The binder covers a patch where exposed β-strands meet short stretches of helix and several loops, on a thioesterase domain-containing protein from Rhodobacterales. The surface is chemically mixed, with aromatic rings and prolines alongside charged side chains and glutamines. All the structures and outcomes here come from computation, and none has been measured in an experiment.

The target sequence is: MPEVPFGIARSEQVIGLSGLEAIRAIPTGALPAPPMARTMQQWIEAAEKGRAEFRGTPSKEYLNPMGLVHGGWAMALLDNAMGGAVQTILDAGEKYVSLGTEVKFLRPITAKSGQVRAFGTVIDRTRQSASAEARIEDQSGRILATGTSTCALSRAVPAASSKPEVQA

The starting design, a 78-residue minibinder, is: GKTIEELHKIFRKLFDEQDEKMKQFYSGEITKEEILEFLEKQIKELEKLIEESKNFPYIQWKAKPQLRVAKENYEDIK

Folding the sequences together gives this model.
Amino acid sequence: MPEVPFGIARSEQVIGLSGLEAIRAIPTGALPAPPMARTMQQWIEAAEKGRAEFRGTPSKEYLNPMGLVHGGWAMALLDNAMGGAVQTILDAGEKYVSLGTEVKFLRPITAKSGQVRAFGTVIDRTRQSASAEARIEDQSGRILATGTSTCALSRAVPAASSKPEVQA
Amino acid sequence: GKTIEELHKIFRKLFDEQDEKMKQFYSGEITKEEILEFLEKQIKELEKLIEESKNFPYIQWKAKPQLRVAKENYEDIK
């Protein structure tokens, strides 16, 4: 059967996987890439505990009125790298949500920036939180943008049933 | 044919090689003629990867923009 390259993995596909196992399954094709990856041309390339490398290819569809890649595209890439790094330290059944993200734009991203890499690294972890940082580099090795993020960590509710009583 | 894992490794190698060569070019370690020769080879290798990955849409999706960037770099430098 043809592979479905983009989509949302069902919970039974991921429930027994650590965060690192789940994110590593995407570049191999064992799990689908999220739909935003297709739209934004940003993807997870490599991961290890506490670190994630994303890559991206800007498109002329992402330009602002001045012909520069929109800052929101760079913010999404940084968020992917930082969230990916946090994902790598989660045990099976843990999840995270971003509480805040700060970004500094150091150099414009342009058509001449070409392909870019984003490197996310977990800075610190407590029982209930994690913080991460990331940077974007162009092909010349220049840093284009940096970010920091704080995430809340939680364990999925240990529900015995497949159906919760109250959803709203 | 090649497995999805083998195709992913080929893509990563081509991406890393282009990144490294462009860094060498911008730093002045290699000449204009050298980077243009490299990019011609890269374009052919990316075209081969795209042909070999017809049944793997994720590899196709990653490789086609990289081919475009290689062609754009070539034209910008030429």

The target's strands present W43, E45, R55, T57 and R117, and its loops contribute F6, T28, Q41, Q115 and Q139. The binder meets this surface with helix 1, which carries the contacts up to position 26, and helix 3, which carries those from position 57 onward. Each mutant is made from, and compared with, the best design so far, which we call the template.

The first mutant is I4L+R12H+Y26Q, all on helix 1. I4 grazes target E3 and T28, R12 forms a salt bridge with target E45, and Y26 rests on target S140. If the binder takes these mutations, its complex is predicted to form less readily. The mutant cannot be placed reliably on the target, so there are no new contacts to tell us which mutation is responsible. The starting design remains the template.

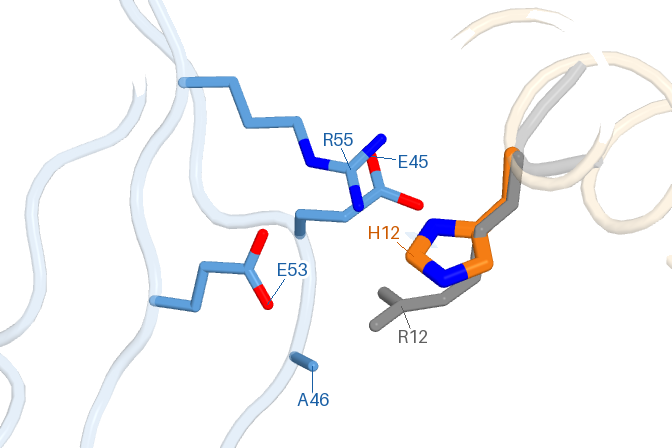
R12H is overlaid on the template's pose near target E45, E53 and R55, with the old side chain gray, the new one orange and target residues blue. Throughout, dashed lines are the polar contacts of just the one model drawn; the text follows the consensus of the predictions, so the two can differ.

N73D+D76A alters the far end of helix 3, where N73 hydrogen-bonds to target Q139 and D76 just reaches target K112. Once the pair is introduced, the design becomes a weaker binder in the prediction and is set aside. Its position on the target is uncertain. Aspartate lacks asparagine's hydrogen-bond donor and may be unwelcome beside a loop carrying target D138, though D76A could also contribute.

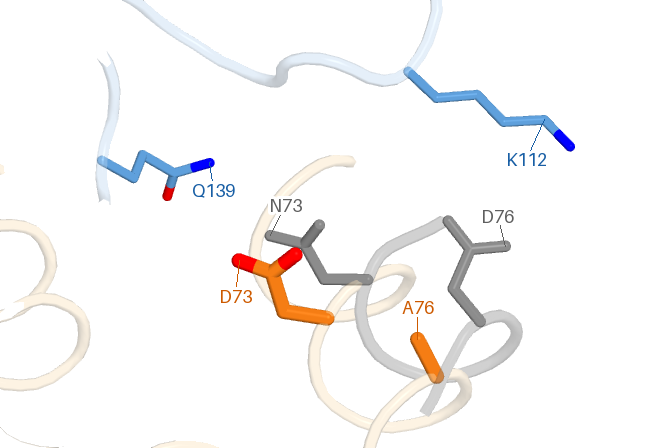
N73D and D76A are shown with target K112 and Q139.

In W61Y+P65S, both mutations fall on helix 3. W61 lies against target F6, A37, R38, Q41 and W43, and P65 against target T57. Computed binding deteriorates after this change, and the template stays. No dependable binding geometry emerges. Plausibly tyrosine cannot cover the broad patch that the indole does, but its effect is not separated from the serine's.

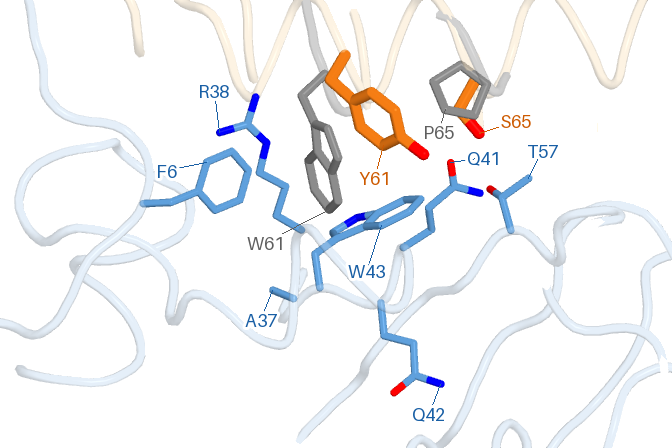
W61Y and P65S are overlaid on the template's pose among target F6, R38, Q41, W43 and T57.

Next is K62M+R68S, on the same helix. K62 leans on target W43, and R68 hydrogen-bonds to the backbone of target P58. This mutant is predicted to bind more weakly than the template and is dropped. Both mutations remove long, positively charged hydrogen-bond donors, which may matter, but without a trustworthy model of the complex that is conjecture.

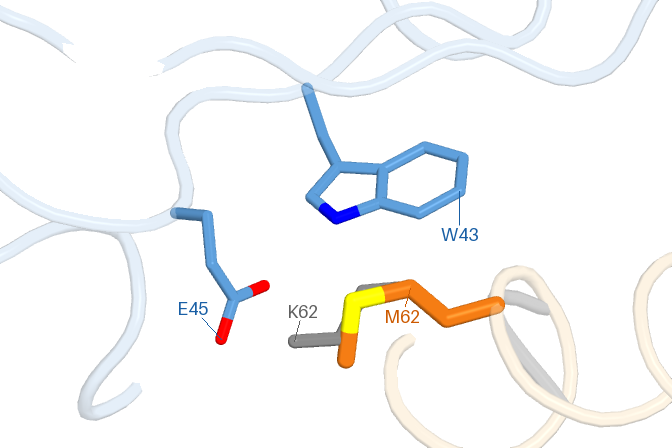
K62M is overlaid on the template's pose beside target W43 and E45.

D19W+P65Q involves both helices. D19 on helix 1 lies against target R117 and forms a salt bridge with it, while P65 on helix 3 touches target T57. With this pair, predicted binding improves greatly, and the mutant becomes the template.

W19 spreads over target Q115, V116, R117, E137, D138 and Q139. Q65 hydrogen-bonds to target T57 and fits against Q41 and W43. Elsewhere, binder F15 trades target W43 for R117, and binder K62 gains a hydrogen bond to the backbone of target P27. An indole can lie on the flat and aliphatic parts of polar residues, which may be worth more than an exposed salt bridge. Glutamine offers reach and restores the backbone NH that proline denies a helix. Either mutation, or both, could account for the gain.

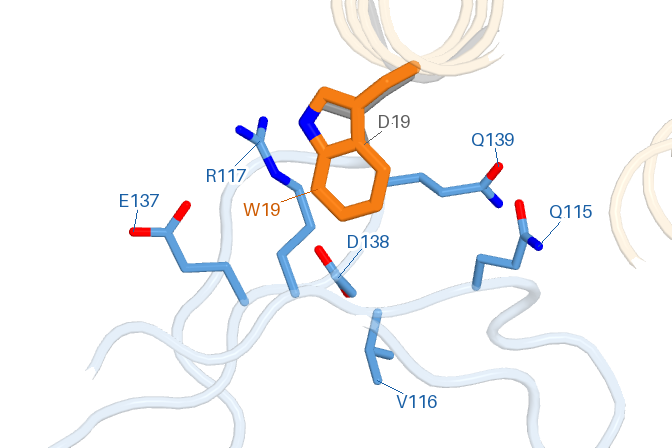
D19W is shown with target Q115, V116, R117, E137, D138 and Q139.

H8Y+F11Y changes neighboring turns of helix 1. H8 sits on target P27 and T28, hydrogen-bonding to the P27 backbone and to E45, while F11 only brushes target W43, E45 and R55. Assessed against the target, this mutant is predicted to bind more strongly than the template, and both tyrosines are carried forward.

Y8 stays on target P27 and T28 and hydrogen-bonds to the backbone and side chain of E45. Y11 now presses against target E45 and hydrogen-bonds to it and to R55. Binder K62 also closes on target E45, although binder R12 loses its salt bridge there. The likely advantage is that tyrosine combines a ring for packing with a hydroxyl that reaches these polar groups.

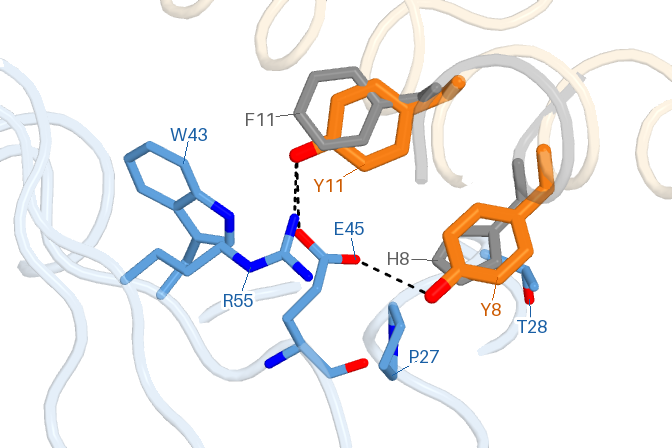
H8Y and F11Y are shown with target P27, T28, W43, E45 and R55.

K62F+R68P returns to helix 3. By now K62 lies along target W43 and E45, with a salt bridge to E45 and a hydrogen bond to the P27 backbone. R68 hydrogen-bonds to target Q41. If the binder undergoes these mutations, the complex is expected to form far less readily, so neither is kept. F62 retains only the packing against target W43, and P68 has no stable contact. A phenyl ring cannot replace lysine's polar interactions, and the proline probably strains the helix as well.

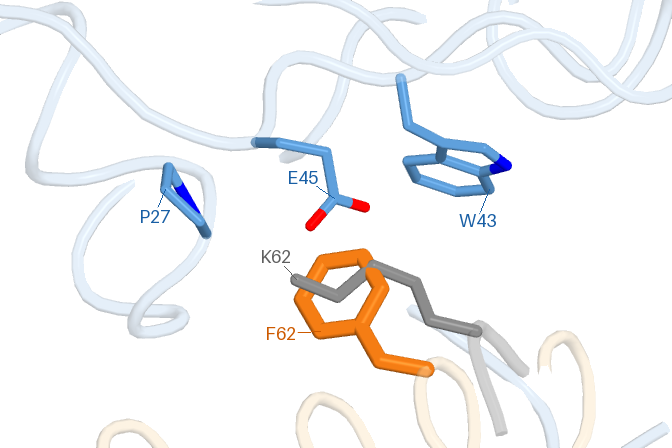
K62F is shown with target P27, W43 and E45.

In F15R+D76P, the outgoing F15 on helix 1 rests against target R55, Q115 and R117, and D76 on helix 3 forms a salt bridge with target K112. Once these mutations are in, the design is modelled as a weaker binder, and the template is unchanged. R15 finds a salt bridge to target E45, but leaves Q115 and R117 and brings its charge close to R55. Binder Y11 loses its hydrogen bond to target R55, and P76 makes no lasting contact. Repulsion and lost contacts seem to outweigh the new ion pair.

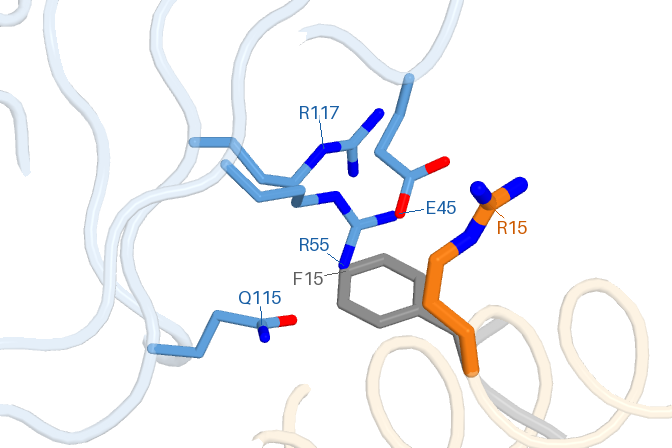
F15R is shown with target E45, R55, Q115 and R117.

Y11M+I59R+Q65F spans both helices. Y11 hydrogen-bonds to target E45 and R55, I59 skims target T28, and Q65 contacts target W43 and hydrogen-bonds to T57. Predicted binding deteriorates after these mutations, and they are discarded. R59 gains a salt bridge to target E3 and a hydrogen bond to the P27 backbone, and F65 covers target Q41, W43 and T57. However, M11 has no steady partner, and F65 cannot make the glutamine's hydrogen bond. The gains at the edge apparently fail to repay the polar contacts lost on the strands.

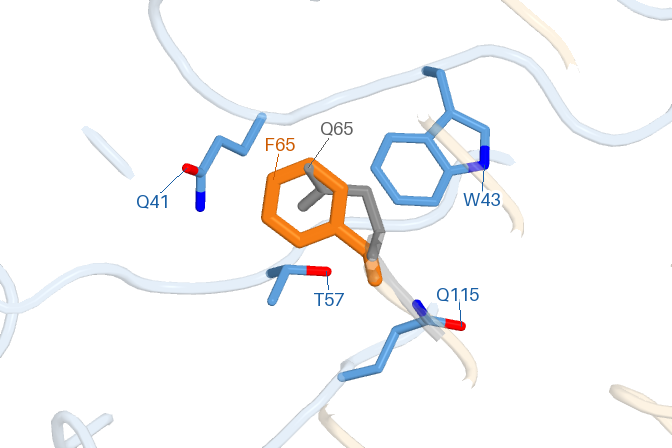
Q65F is shown with target Q41, W43, T57 and Q115.

Now consider F15I+W19K+Y58A. On helix 1, F15 contacts target R55, Q115 and R117, and W19 covers target V116, R117, D138 and Q139. On helix 3, Y58 nestles against target F6, P27 and A33. This mutant is computed to bind far more weakly than the template and goes no further. It has no convincing placement on the target. Losing so much aromatic surface is the likely cause, perhaps compounded by a lysine facing target R117, but the individual shares are unknown.

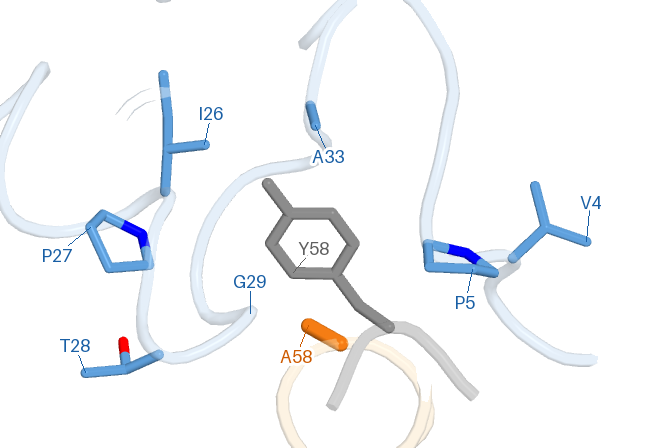
Y58A is shown with target V4, P5, I26, P27, T28 and A33.

In Y8H+W19Q+N73D, the outgoing Y8 rests on target P27 and T28 and hydrogen-bonds to E45. W19 spans the patch around target R117 and D138, and N73 hydrogen-bonds to target Q139. With these mutations, predicted binding weakens, and the template stands. H8 keeps the packing but not the hydrogen bonds, while Q19 and D73 hardly reach the target. Binder Y11 also loses its hydrogen bond to target E45. The decline probably reflects loosening at several sites.

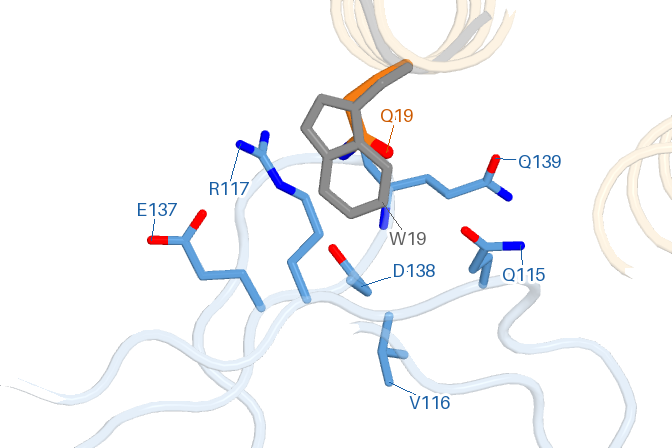
W19Q is shown with target V116, R117, E137, D138 and Q139.

I4A+R12N+Y26H revisits the positions of the first mutant. In the present template, I4 rests on target T28, R12 touches target E45 while lying near the like charge of R55, and Y26 contacts target Q139 and S140. When its binding is computed, this mutant comes out stronger than the template and takes its place.

N12 hydrogen-bonds to target R55, A4 only grazes target T28, and H26 keeps target S140. Binder I59 settles onto target T28 and binder Q65 adds a hydrogen bond to target Q41, while some polar contacts lapse, including the salt bridge from binder D76 to target K112. Exchanging repulsion for a hydrogen bond at position 12 is a reasonable explanation, though it is not isolated. The first mutant also removed that arginine and fared worse, so the particular replacements, or the changed surroundings, presumably matter.

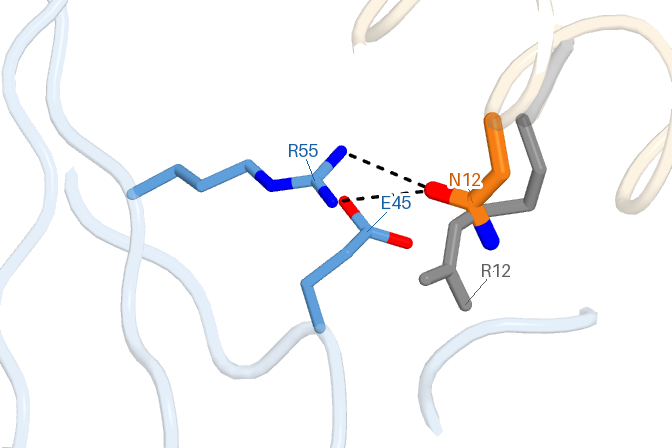
R12N is shown with target E45 and R55.

W19Q+W61F+Q65P again involves both helices. W19 covers target V116, R117 and E137 through Q139, and W61 contacts target V4, F6, R38 and W43. Q65 lies on target W43 and hydrogen-bonds to Q41 and T57. If the binder takes this set, the complex is predicted to form much less readily, and the template is retained. F61 still occupies much the same patch, but Q19 reaches only target Q139 and P65 only target T57. The contacts point mainly to positions 19 and 65, without clearing the smaller ring at 61.

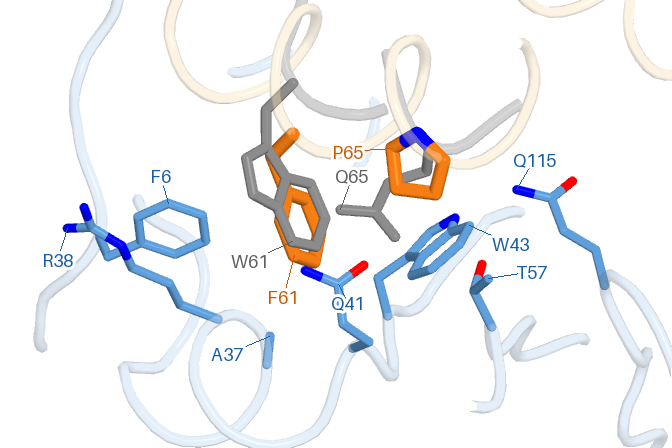
W61F and Q65P are shown with target F6, R38, Q41, W43 and T57.

W19D+Q65P restores the starting residues in place of the indole over target R117 and the amide bonded to target Q41 and T57. Once they are back, the design becomes a far weaker binder by prediction and is not kept. D19 regains its salt bridge to target R117, binder D16 pairs with target R55 and R117, and P65 touches target T57. Meanwhile binder Y11 loses its hydrogen bonds to target E45 and R55. Salt bridges here seem a poor substitute for what the tryptophan and glutamine provide together.

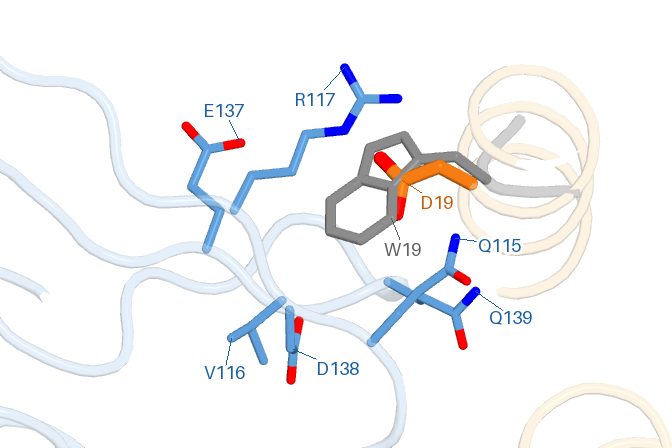
W19D is shown with target Q115, V116, R117, D138 and Q139.

Y58T+K62W changes adjacent turns of helix 3. Y58 sits against target P5, F6, P27 and A33, while K62 links target W43, E45 and the P27 backbone. Modelled binding deteriorates sharply after these mutations, and the template stays. No reliable complex is predicted. Threonine probably leaves the tyrosine's nonpolar patch uncovered, and tryptophan is bulky and lacks the charge to pair with target E45, but either could dominate.

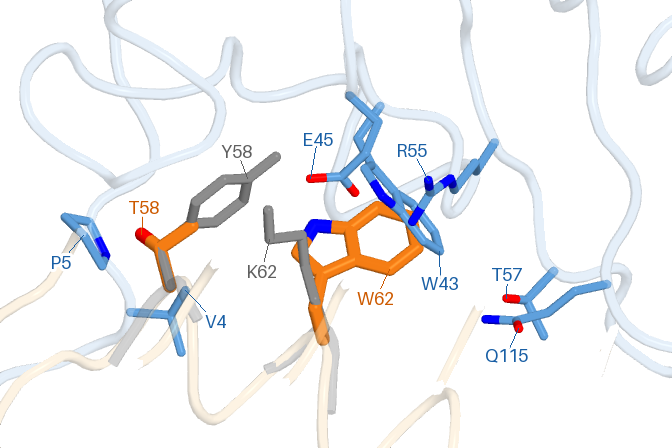
Y58T and K62W are overlaid on the template's pose near target P5, W43, E45 and R55.

The best design overall is the template that emerges from I4A+R12N+Y26H. Relative to the start it carries I4A+H8Y+F11Y+R12N+D19W+Y26H+P65Q, and it is predicted to bind far more strongly, with a confidently modelled interface.

Its sequence is: GKTAEELYKIYNKLFDEQWEKMKQFHSGEITKEEILEFLEKQIKELEKLIEESKNFPYIQWKAKQQLRVAKENYEDIK

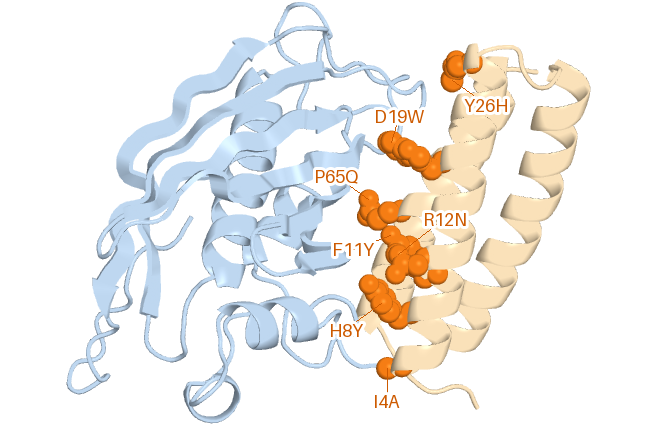
The whole final complex is shown with the target pale blue, the binder pale orange and the side chains that differ from the start as orange spheres.

Since every mutant combines mutations, the preferences at single positions are inferences. On helix 1, the predictions favor tryptophan at 19, lying across target V116, R117 and the E137–Q139 stretch, and phenylalanine at 15 against target R55, Q115 and R117. They favor tyrosines at 8 and 11, which combine packing with hydrogen bonds around target E45 and R55, and a neutral amide at 12 beside target R55. Positions 4 and 26 accept the smaller alanine and histidine.

On helix 3, the predictions favor large aromatics at 58 and 61, with tyrosine on target F6 and P27 and tryptophan on target F6, R38 and W43. Lysine suits 62 because it can lie along target W43 while bonding to E45 and the P27 backbone. Glutamine at 65 serves target Q41 and T57, and the favored designs keep arginine at 68 for target Q41 and asparagine at 73 for target Q139.

The predictions disfavor shrinking the aromatics at 19, 58 and 61, crowding target R55 with positive charge, replacing the polar reach of 11, 62 or 65 with hydrophobic side chains, and putting proline at 65, 68 or 76. Although this surface is rich in charges, added salt bridges do not rescue the mutants that give up other contacts. The modelled preference is for broad aromatic packing together with well-placed hydrogen bonds.